# Reshaping a minibinder against a CRP-like cAMP-binding protein

The target is a CRP-like cAMP-binding protein from Bacteroidota, or possibly one domain of it: MEKLQDIFSNIGIAEPDVAQILARFDTKTFAKNEYLLQAGQVATSIFFVERGSILLGQEVEDQSVTRHLAREGAFITCLDSFSRQAPTAEFLKATDPSIVHCIHQTDFAWAQQQFPAIATFFQQYIFQTLLKCQQRITDLISLDAKAYYKEIMQRSPDYIQHMPQYDLASYMGIEPQSLSRIRKES

The starting minibinder has 65 residues: HFESDKERKKLIINVVFEVAMALLLIILLDYIAQGKTEEGREALKEAFEELNEERDKDIREVLSQ

Structure prediction before any mutation:
């Protein structure tokens, strides 16, 4: 829990309280391609990526849509399902061998109520996620695939280095063949 | 060589949906911090349902092209 401990310590929470919050997380490991959550299940937990990567995707009719990738140091869940405590149409899958820390929604609510710094942190975290998604919409609308690849390489080079070819192409909204041509030209 | 406009359109629809869900969760987090989680879910119930219906409609429209 080293990365998670650092986050909570850095927002000014005293060590005994950090330990109490961390005790509400359960550590789990996932093999490559193992699901953390499948469509039809309820997202009862938020996941923190200590090591590896987690893909958020959705099956729409006969096609898969990659929505998001969480790398080390990121929180991820199915936001709609978690918020409503209702079945998800989405899935969460490990794209690399992963170590994640999981907090159940009731323990999350407890932490939010008990520690004002935690409440502020997660509101700011979700707001920053919103801003990142807005930027991604702008990039998807205004950049061609080659320019978008360069933007990802500059801003988040670990995505280029660590995402499998298929997942990176899906993240970019292009076919794998198109990504292969862009990589050859770069 | 963007041959599949459908893939890009579906991705954009889902990222827009994610933005809307993040906004609703920010509002819900305020309820949760006050110990009013179920009140918050009830207050936002129709907004969550409408966003889900709109996303599903938009995806169906892309797939029907």
């Amino acid at each position: 829990m080293e990365k998670l401990q650092d986050i909570f310590s850095n927002i000014g929470i005293a060590e005994p309280d950090v330990a109490q919050i961390l005790a509400r997380f359960d550590t789990k490991t996932f093999a490559k391609n193992e699901y953390l959550l499948q469509a039809g299940q309820v997202a009862t937990s938020i996941f923190f990526v200590e090591r590896g990567s987690i893909l958020l995707g959705q099956e729409v009719e006969d096609q898969s849509v990659t929505r998001h990738l969480a790398r080390e140091g990121a929180f991820i869940t199915c936001l709609d399902s978690f918020s409503r405590q209702a079945p998800t149409a989405e899935f969460l899958k490990a794209t690399d061998p992963s170590i994640v820390h999981c907090i159940h929604q009731t323990d999350f609510a407890w932490a939010q109520q008990q520690f004002p710094a935690i409440a502020t942190f997660f509101q700011q975290y979700i707001f920053q996620t919103l801003l990142k998604c807005q930027q991604r919409i702008t990039d998807l609308i205004s950049l061609d695939a080659k320019a978008y690849y360069k933007e990802i390489m500059q801003r988040s080079p670990d995505y280029i280095q660590h995402m499998p070819q298929y997942d990176l192409a899906s993240y970019m909204g292009i076919e794998p063949q198109s990504l292969s041509r862009i990589r050859k030209e770069s | 060589h963007f041959e599949s406009d459908k893939e890009r359109k579906k991705l954009i629809i889902n990222v827009v949906f994610e933005v809307a869900m993040a906004l609703l969760l920010i509002i819900l987090l305020d309820y949760i911090a006050q110990g009013k989680t179920e009140e918050g879910r009830e207050a936002l119930k129709e907004a969550f349902e409408e966003l889900n219906e709109e996303r599903d409609k938009d995806i169906r429209e892309v797939l029907s092209q």

The site is largely helical. The binder's first helix runs along a hydrophobic stretch of the target that includes Phe122, Ile126, Leu130, Ile137 and Leu140, with the charged Arg67 and Asp80 alongside. Its second helix meets the target around Asp80, Ser83 and Arg84.

All structures and binding outcomes here come from computation rather than measurement. Each variant is compared with the parent, the best design up to that point, and mutations always refer to the binder.

## Phe17Leu

Can leucine stand in for an aromatic ring on the first helix?

Prediction: Phe17Leu is far less likely to bind, by the model. The phenylalanine rests against target Asp80, whereas leucine finds no lasting partner, and binder Asn14 stops leaning on target Arg67. The ring's reach and flat face probably matter more than hydrophobicity alone. The starting design remains the parent.

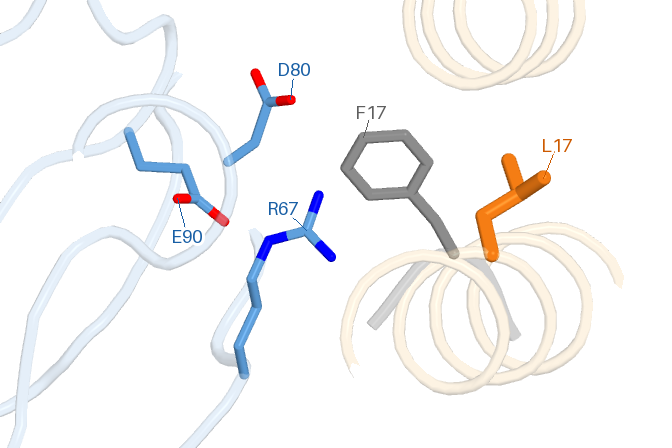
Phe17Leu near target Arg67, Asp80 and Glu90, with the old side chain gray, the new one orange and target residues blue. The close-ups each come from a single predicted structure, whose polar contacts are dashed; a bond that most other predictions lack is treated as absent in the text.

## Leu11Gln

What happens when a hydrophobic contact on the first helix becomes an amide?

Prediction: Leu11Gln ranks higher and becomes the parent. Leucine lies against target Leu140 and Met172. Glutamine keeps the Leu140 contact and hydrogen bonds to target Arg136 and the backbone of Thr66 and Ser170, while binder Arg8 gains a bond to the target's Met172 backbone. This spot apparently holds polar groups that leucine cannot satisfy.

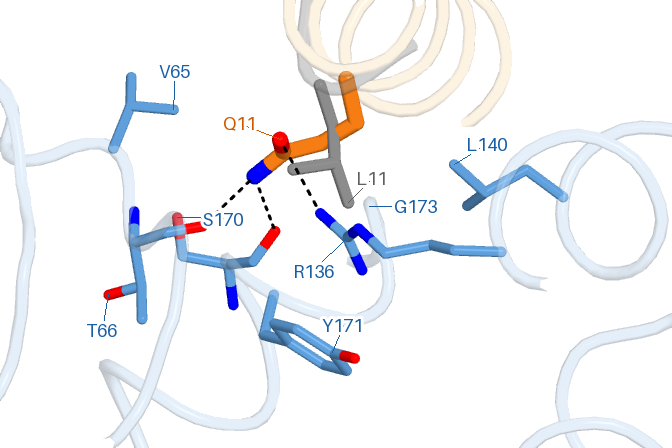
Leu11Gln among target Thr66, Arg136, Leu140 and Ser170.

## Arg8Met

How does methionine, long but uncharged, compare with arginine?

Prediction: With Arg8Met, predicted affinity decreases, and the parent stays. Arginine hydrogen bonds to the target backbone at Leu140, Leu143 and Met172 and lies against Gly173. Methionine only grazes Leu140 and Gly173. Backbone carbonyls need hydrogen bond donors, and its side chain has none, which likely explains the loss.

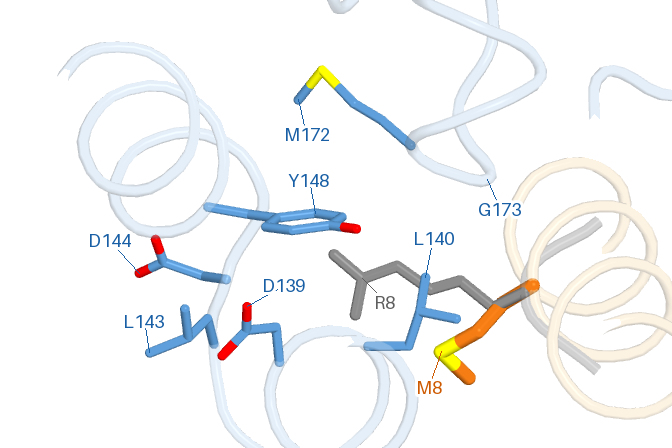
Arg8Met beside target Leu140, Leu143, Met172 and Gly173.

## Leu25Ala and Leu29Met

What if one leucine on the first helix shrinks while another grows more flexible?

Prediction: Leu25Ala with Leu29Met ranks about level with the parent and is not kept. Position 25 trades target Ile126 for Leu79, and Met29 keeps leucine's contacts with target Phe108, Phe122 and Gln123. This patch seems to accept more than one nonpolar shape.

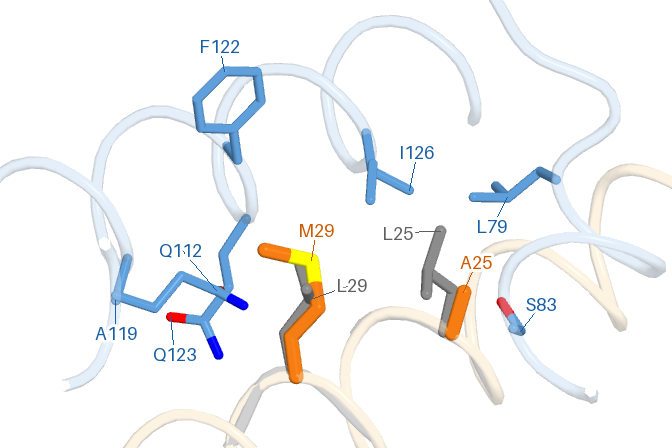
Leu25Ala and Leu29Met with target Leu79, Phe122, Gln123 and Ile126.

## Ile32His and Arg55Thr

How does the binder fare with histidine late in its first helix and threonine in its second?

Prediction: The modelled interface deteriorates sharply with Ile32His and Arg55Thr, and both are dropped. Ile32 touches target Ala109 and Gln112 and bonds through its backbone to Gln113; histidine retains only Ala109. Threonine removes a positive charge near target Arg67, but also loses Arg55's hydrogen bond to target Gln58. Binder Gln11 lets go of target Arg136 too. Either mutation could be responsible.

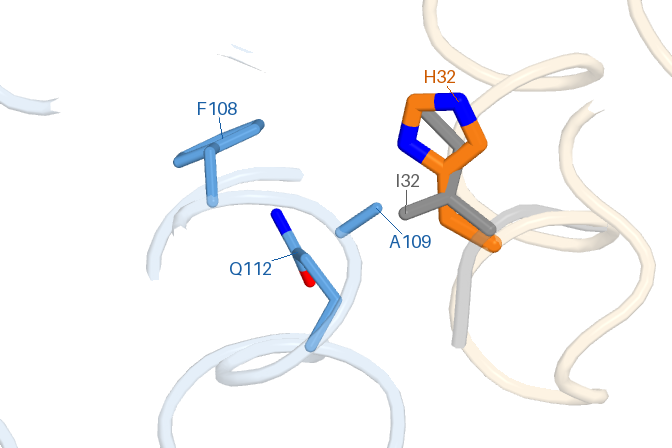
Ile32His near target Phe108, Ala109 and Gln112.

## Val15Thr

What does swapping a methyl group for a hydroxyl do in the first helix?

Prediction: Val15Thr is computed to be favorable and joins Gln11 in the parent. Threonine has nearly valine's shape, so it keeps the contacts with target Cys133, Arg136 and Ile137 while adding a hydrogen bond to Arg136. The backbone of binder Asn14 also bonds to target Arg67. The gain plausibly comes from adding a polar partner without disturbing the fit.

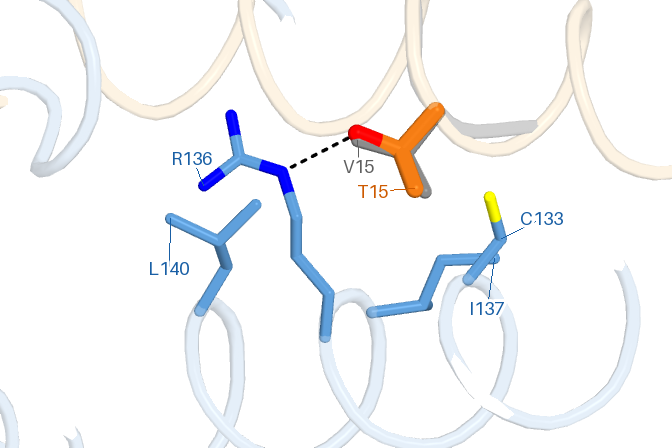
Val15Thr against target Cys133, Arg136 and Ile137.

## Thr15Leu and Asn52Trp

What follows when a small polar residue on each helix becomes larger and more hydrophobic?

Prediction: Thr15Leu with Asn52Trp ranks far lower, leaving the parent unchanged. Leucine touches the same target residues as threonine but cannot bond to Arg136. Tryptophan lies against target Asp80 and Ala89 and forfeits asparagine's hydrogen bond to Asp80. Binder Gln11, Asn14 and Val16 also lose contacts. Missing bonds or added bulk may be the cause, and the two mutations cannot be separated.

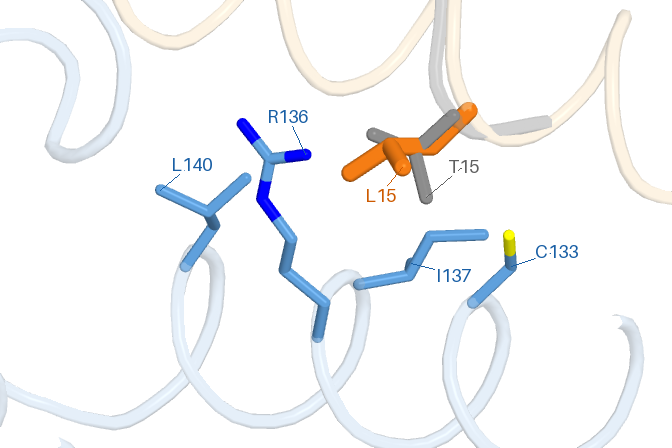
Thr15Leu against target Cys133, Arg136 and Ile137.

## Glu18Asp and Leu28Ile

What do a shorter acid and a leucine isomer do to the first helix?

Prediction: Glu18Asp with Leu28Ile leaves predicted affinity about the same, and the pair is not kept. Aspartate preserves the salt bridge to target Arg67, but loses glutamate's hydrogen bond to target His68 and sits near the negative Glu90. Isoleucine only brushes target Ser83, where leucine rests firmly. Retaining the salt bridge may make these losses tolerable.

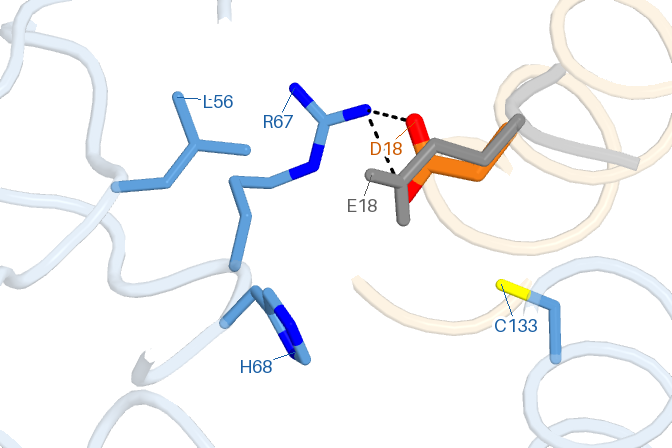
Glu18Asp near target Arg67 and His68.

## Glu18Asp and Leu25Phe

And if the same aspartate is paired with a ring at position 25?

Prediction: The modelled interface improves with Glu18Asp and Leu25Phe, and both enter the parent. Asp18 again holds target Arg67, gives up His68 and approaches Glu90. Where Leu25 touches only target Ile126, phenylalanine also reaches Leu79 and Phe82. Fuller filling of this hydrophobic patch is a plausible explanation, but neither mutation is tested alone, so the credit belongs to the pair.

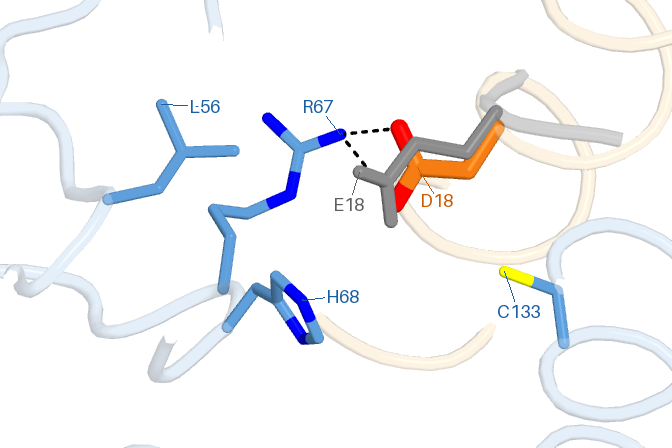
Glu18Asp with target Leu56, Arg67, His68 and Cys133.

## Glu3Leu

Does it matter whether the binder's N-terminal loop carries an acid or a leucine?

Prediction: Glu3Leu is computed to be roughly neutral and is not adopted. Neither side chain makes steady contact with the target, so there is probably little to gain or lose.

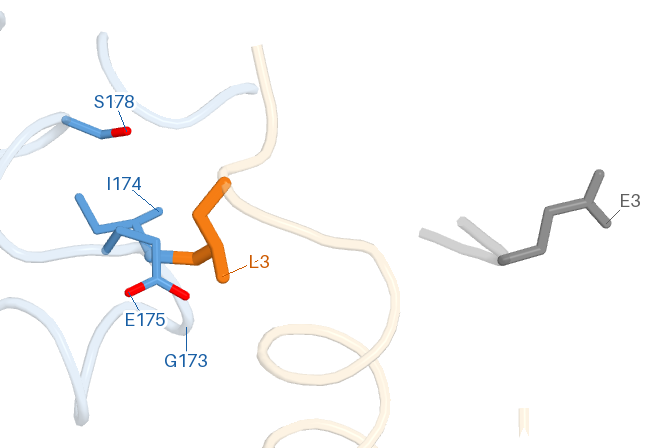
Glu3Leu near target Ile174, Glu175 and Ser178, with the old binder laid onto the new pose.

## Ser4Asn and Met21Ile

What about an amide in that loop together with a branched residue in the first helix?

Prediction: Ser4Asn with Met21Ile ranks about the same, so the parent stands. Serine has no stable partner, while asparagine touches target Ile174 and bonds to the Glu175 backbone. Isoleucine takes over methionine's contacts with target Leu79 and Asp80, and binder Phe25 reaches target Phe108. The added contacts bring no clear benefit.

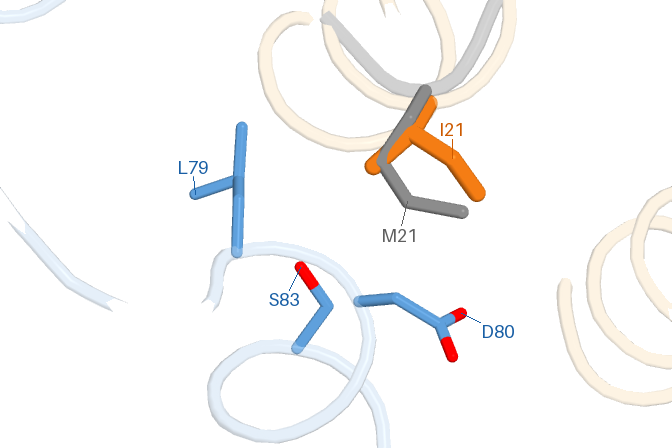
Met21Ile beside target Leu79, Asp80 and Ser83.

## Ser4Asn

What does the asparagine do by itself?

Prediction: Ser4Asn is about as likely to bind as the parent, by the model, and is set aside. Unlike serine, it touches target Ile174 and hydrogen bonds to Ser178 and the Glu175 backbone. Bonds from an exposed loop may barely repay the cost of displacing water and restraining the chain.

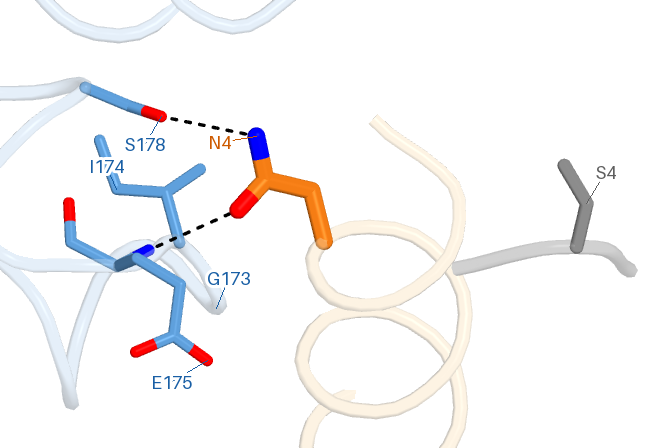
Ser4Asn near target Ile174, Glu175 and Ser178, with the old binder laid onto the new pose.

## Ile12Val

How much does one carbon matter at position 12 of the first helix?

Prediction: With Ile12Val, predicted affinity barely moves, and isoleucine stays. Valine keeps the contact with target Leu140 but no longer reaches Ile141, suggesting that the Ile141 contact contributes little.

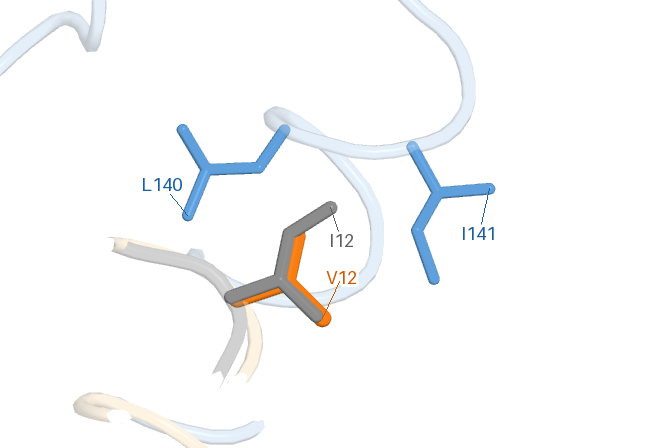
Ile12Val with target Leu140 and Ile141.

## Asp5Glu and Met21Ile

What if a longer acid in the loop accompanies isoleucine at position 21?

Prediction: The modelled interface holds steady with Asp5Glu and Met21Ile, and neither is retained. Neither acid engages the target consistently, and isoleucine again covers target Leu79 and Asp80. Binder Val19 loses touch with target Gln134 at no evident cost.

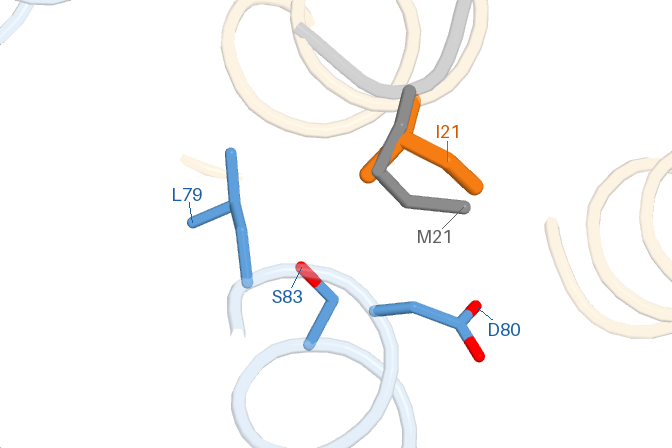
Met21Ile near target Leu79, Asp80 and Ser83.

## Met21Ile

How does that isoleucine fare alone?

Prediction: Met21Ile is computed to be about neutral, so methionine remains. Both residues lie against target Leu79 and Asp80. In line with the paired variants, this surface seems to accept either a flexible or a branched nonpolar side chain.

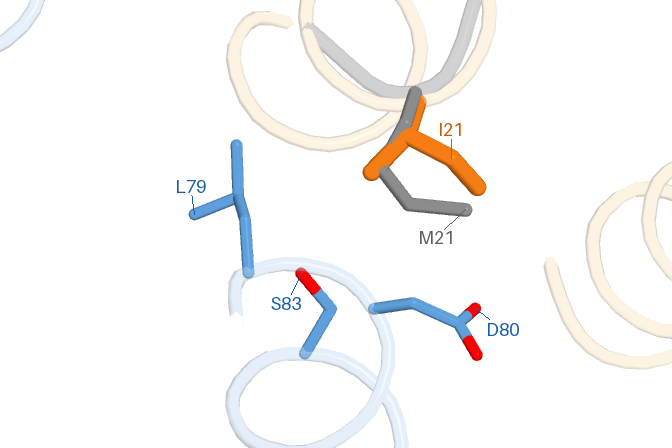
Met21Ile on its own, with target Leu79, Asp80 and Ser83.

## Ala33Asn

What does an amide do at the far end of the first helix?

Prediction: Ala33Asn ranks alongside the parent and is not carried forward. Alanine skims target Gln112, Gln113 and Ala119, while asparagine hydrogen bonds to Gln112. Binder Arg8 and Phe25 gain contacts, but the Ile26 backbone loses its bond to target Gln123, so the changes may cancel.

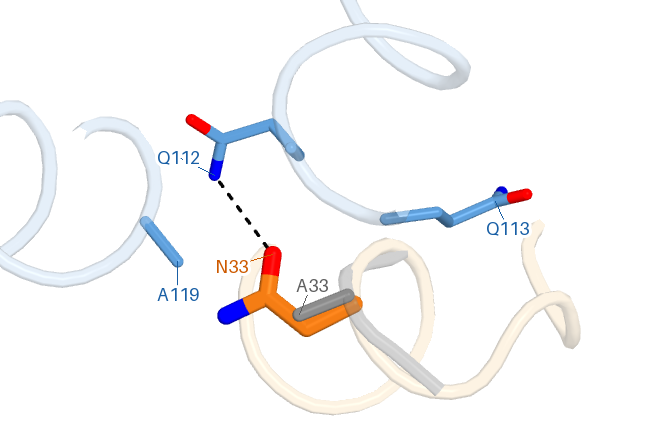
Ala33Asn beside target Gln112, Gln113 and Ala119.

## Glu3Leu and Asn52His

How does the loop leucine combine with histidine on the second helix?

Prediction: Glu3Leu with Asn52His leaves predicted affinity essentially unchanged, and the parent stays. Leucine makes only glancing contact with target Ala145. Histidine keeps asparagine's hydrogen bond to target Asp80 and adds one to Arg84. Position 52 evidently has room for a ring, at least one that preserves the Asp80 bond.

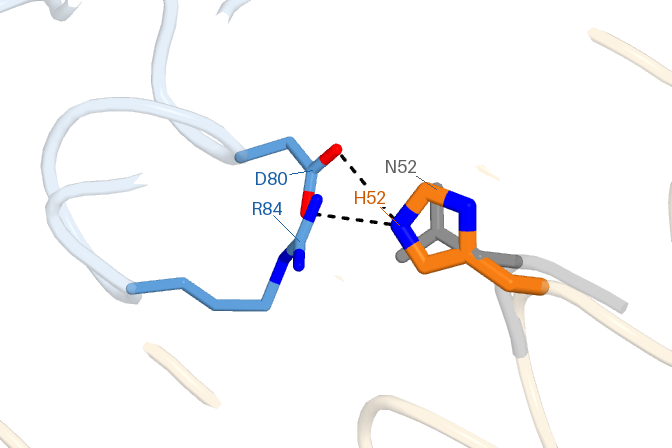
Asn52His with target Asp80 and Arg84.

## The resulting design

The best design carries Leu11Gln, Val15Thr, Glu18Asp and Leu25Phe. It ranks far higher than the start, and its interface is predicted with confidence.

Its sequence is: HFESDKERKKQIINTVFDVAMALLFIILLDYIAQGKTEEGREALKEAFEELNEERDKDIREVLSQ

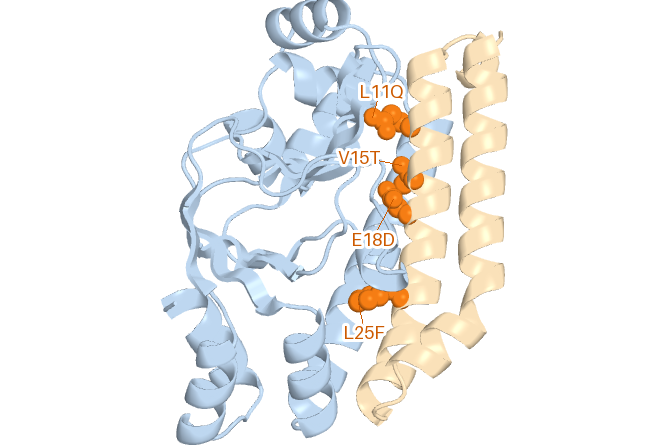
The final complex, with the target pale blue, the binder pale orange and side chains that differ from the start as orange spheres.

## What this target wants

The predictions favor a long binder helix that combines hydrophobic contact with well-placed polar groups. Binder Arg8 supplies hydrogen bonds to the target backbone around Leu140, Leu143 and Met172. Gln11 and Thr15 are preferred to the original nonpolar residues, probably because both bond to target Arg136 and glutamine also reaches exposed backbone.

Farther along, the model favors Phe17 against target Asp80. An acid at position 18 pairs with target Arg67, and aspartate there does best alongside Phe25, which spans target Leu79, Phe82 and Ile126. Binder positions 12, 21 and 29 tolerate the nonpolar alternatives tried. On the second helix, asparagine or histidine at position 52 maintains the bond to target Asp80.

The predictions argue against leucine at position 17 and methionine at position 8, and against the pairs Ile32His with Arg55Thr and Thr15Leu with Asn52Trp. New hydrogen bonds at the margins, from binder positions 4 and 33, bring little. The predicted gains come from the body of the first helix, where side chains match the shape and polarity of the target beneath them.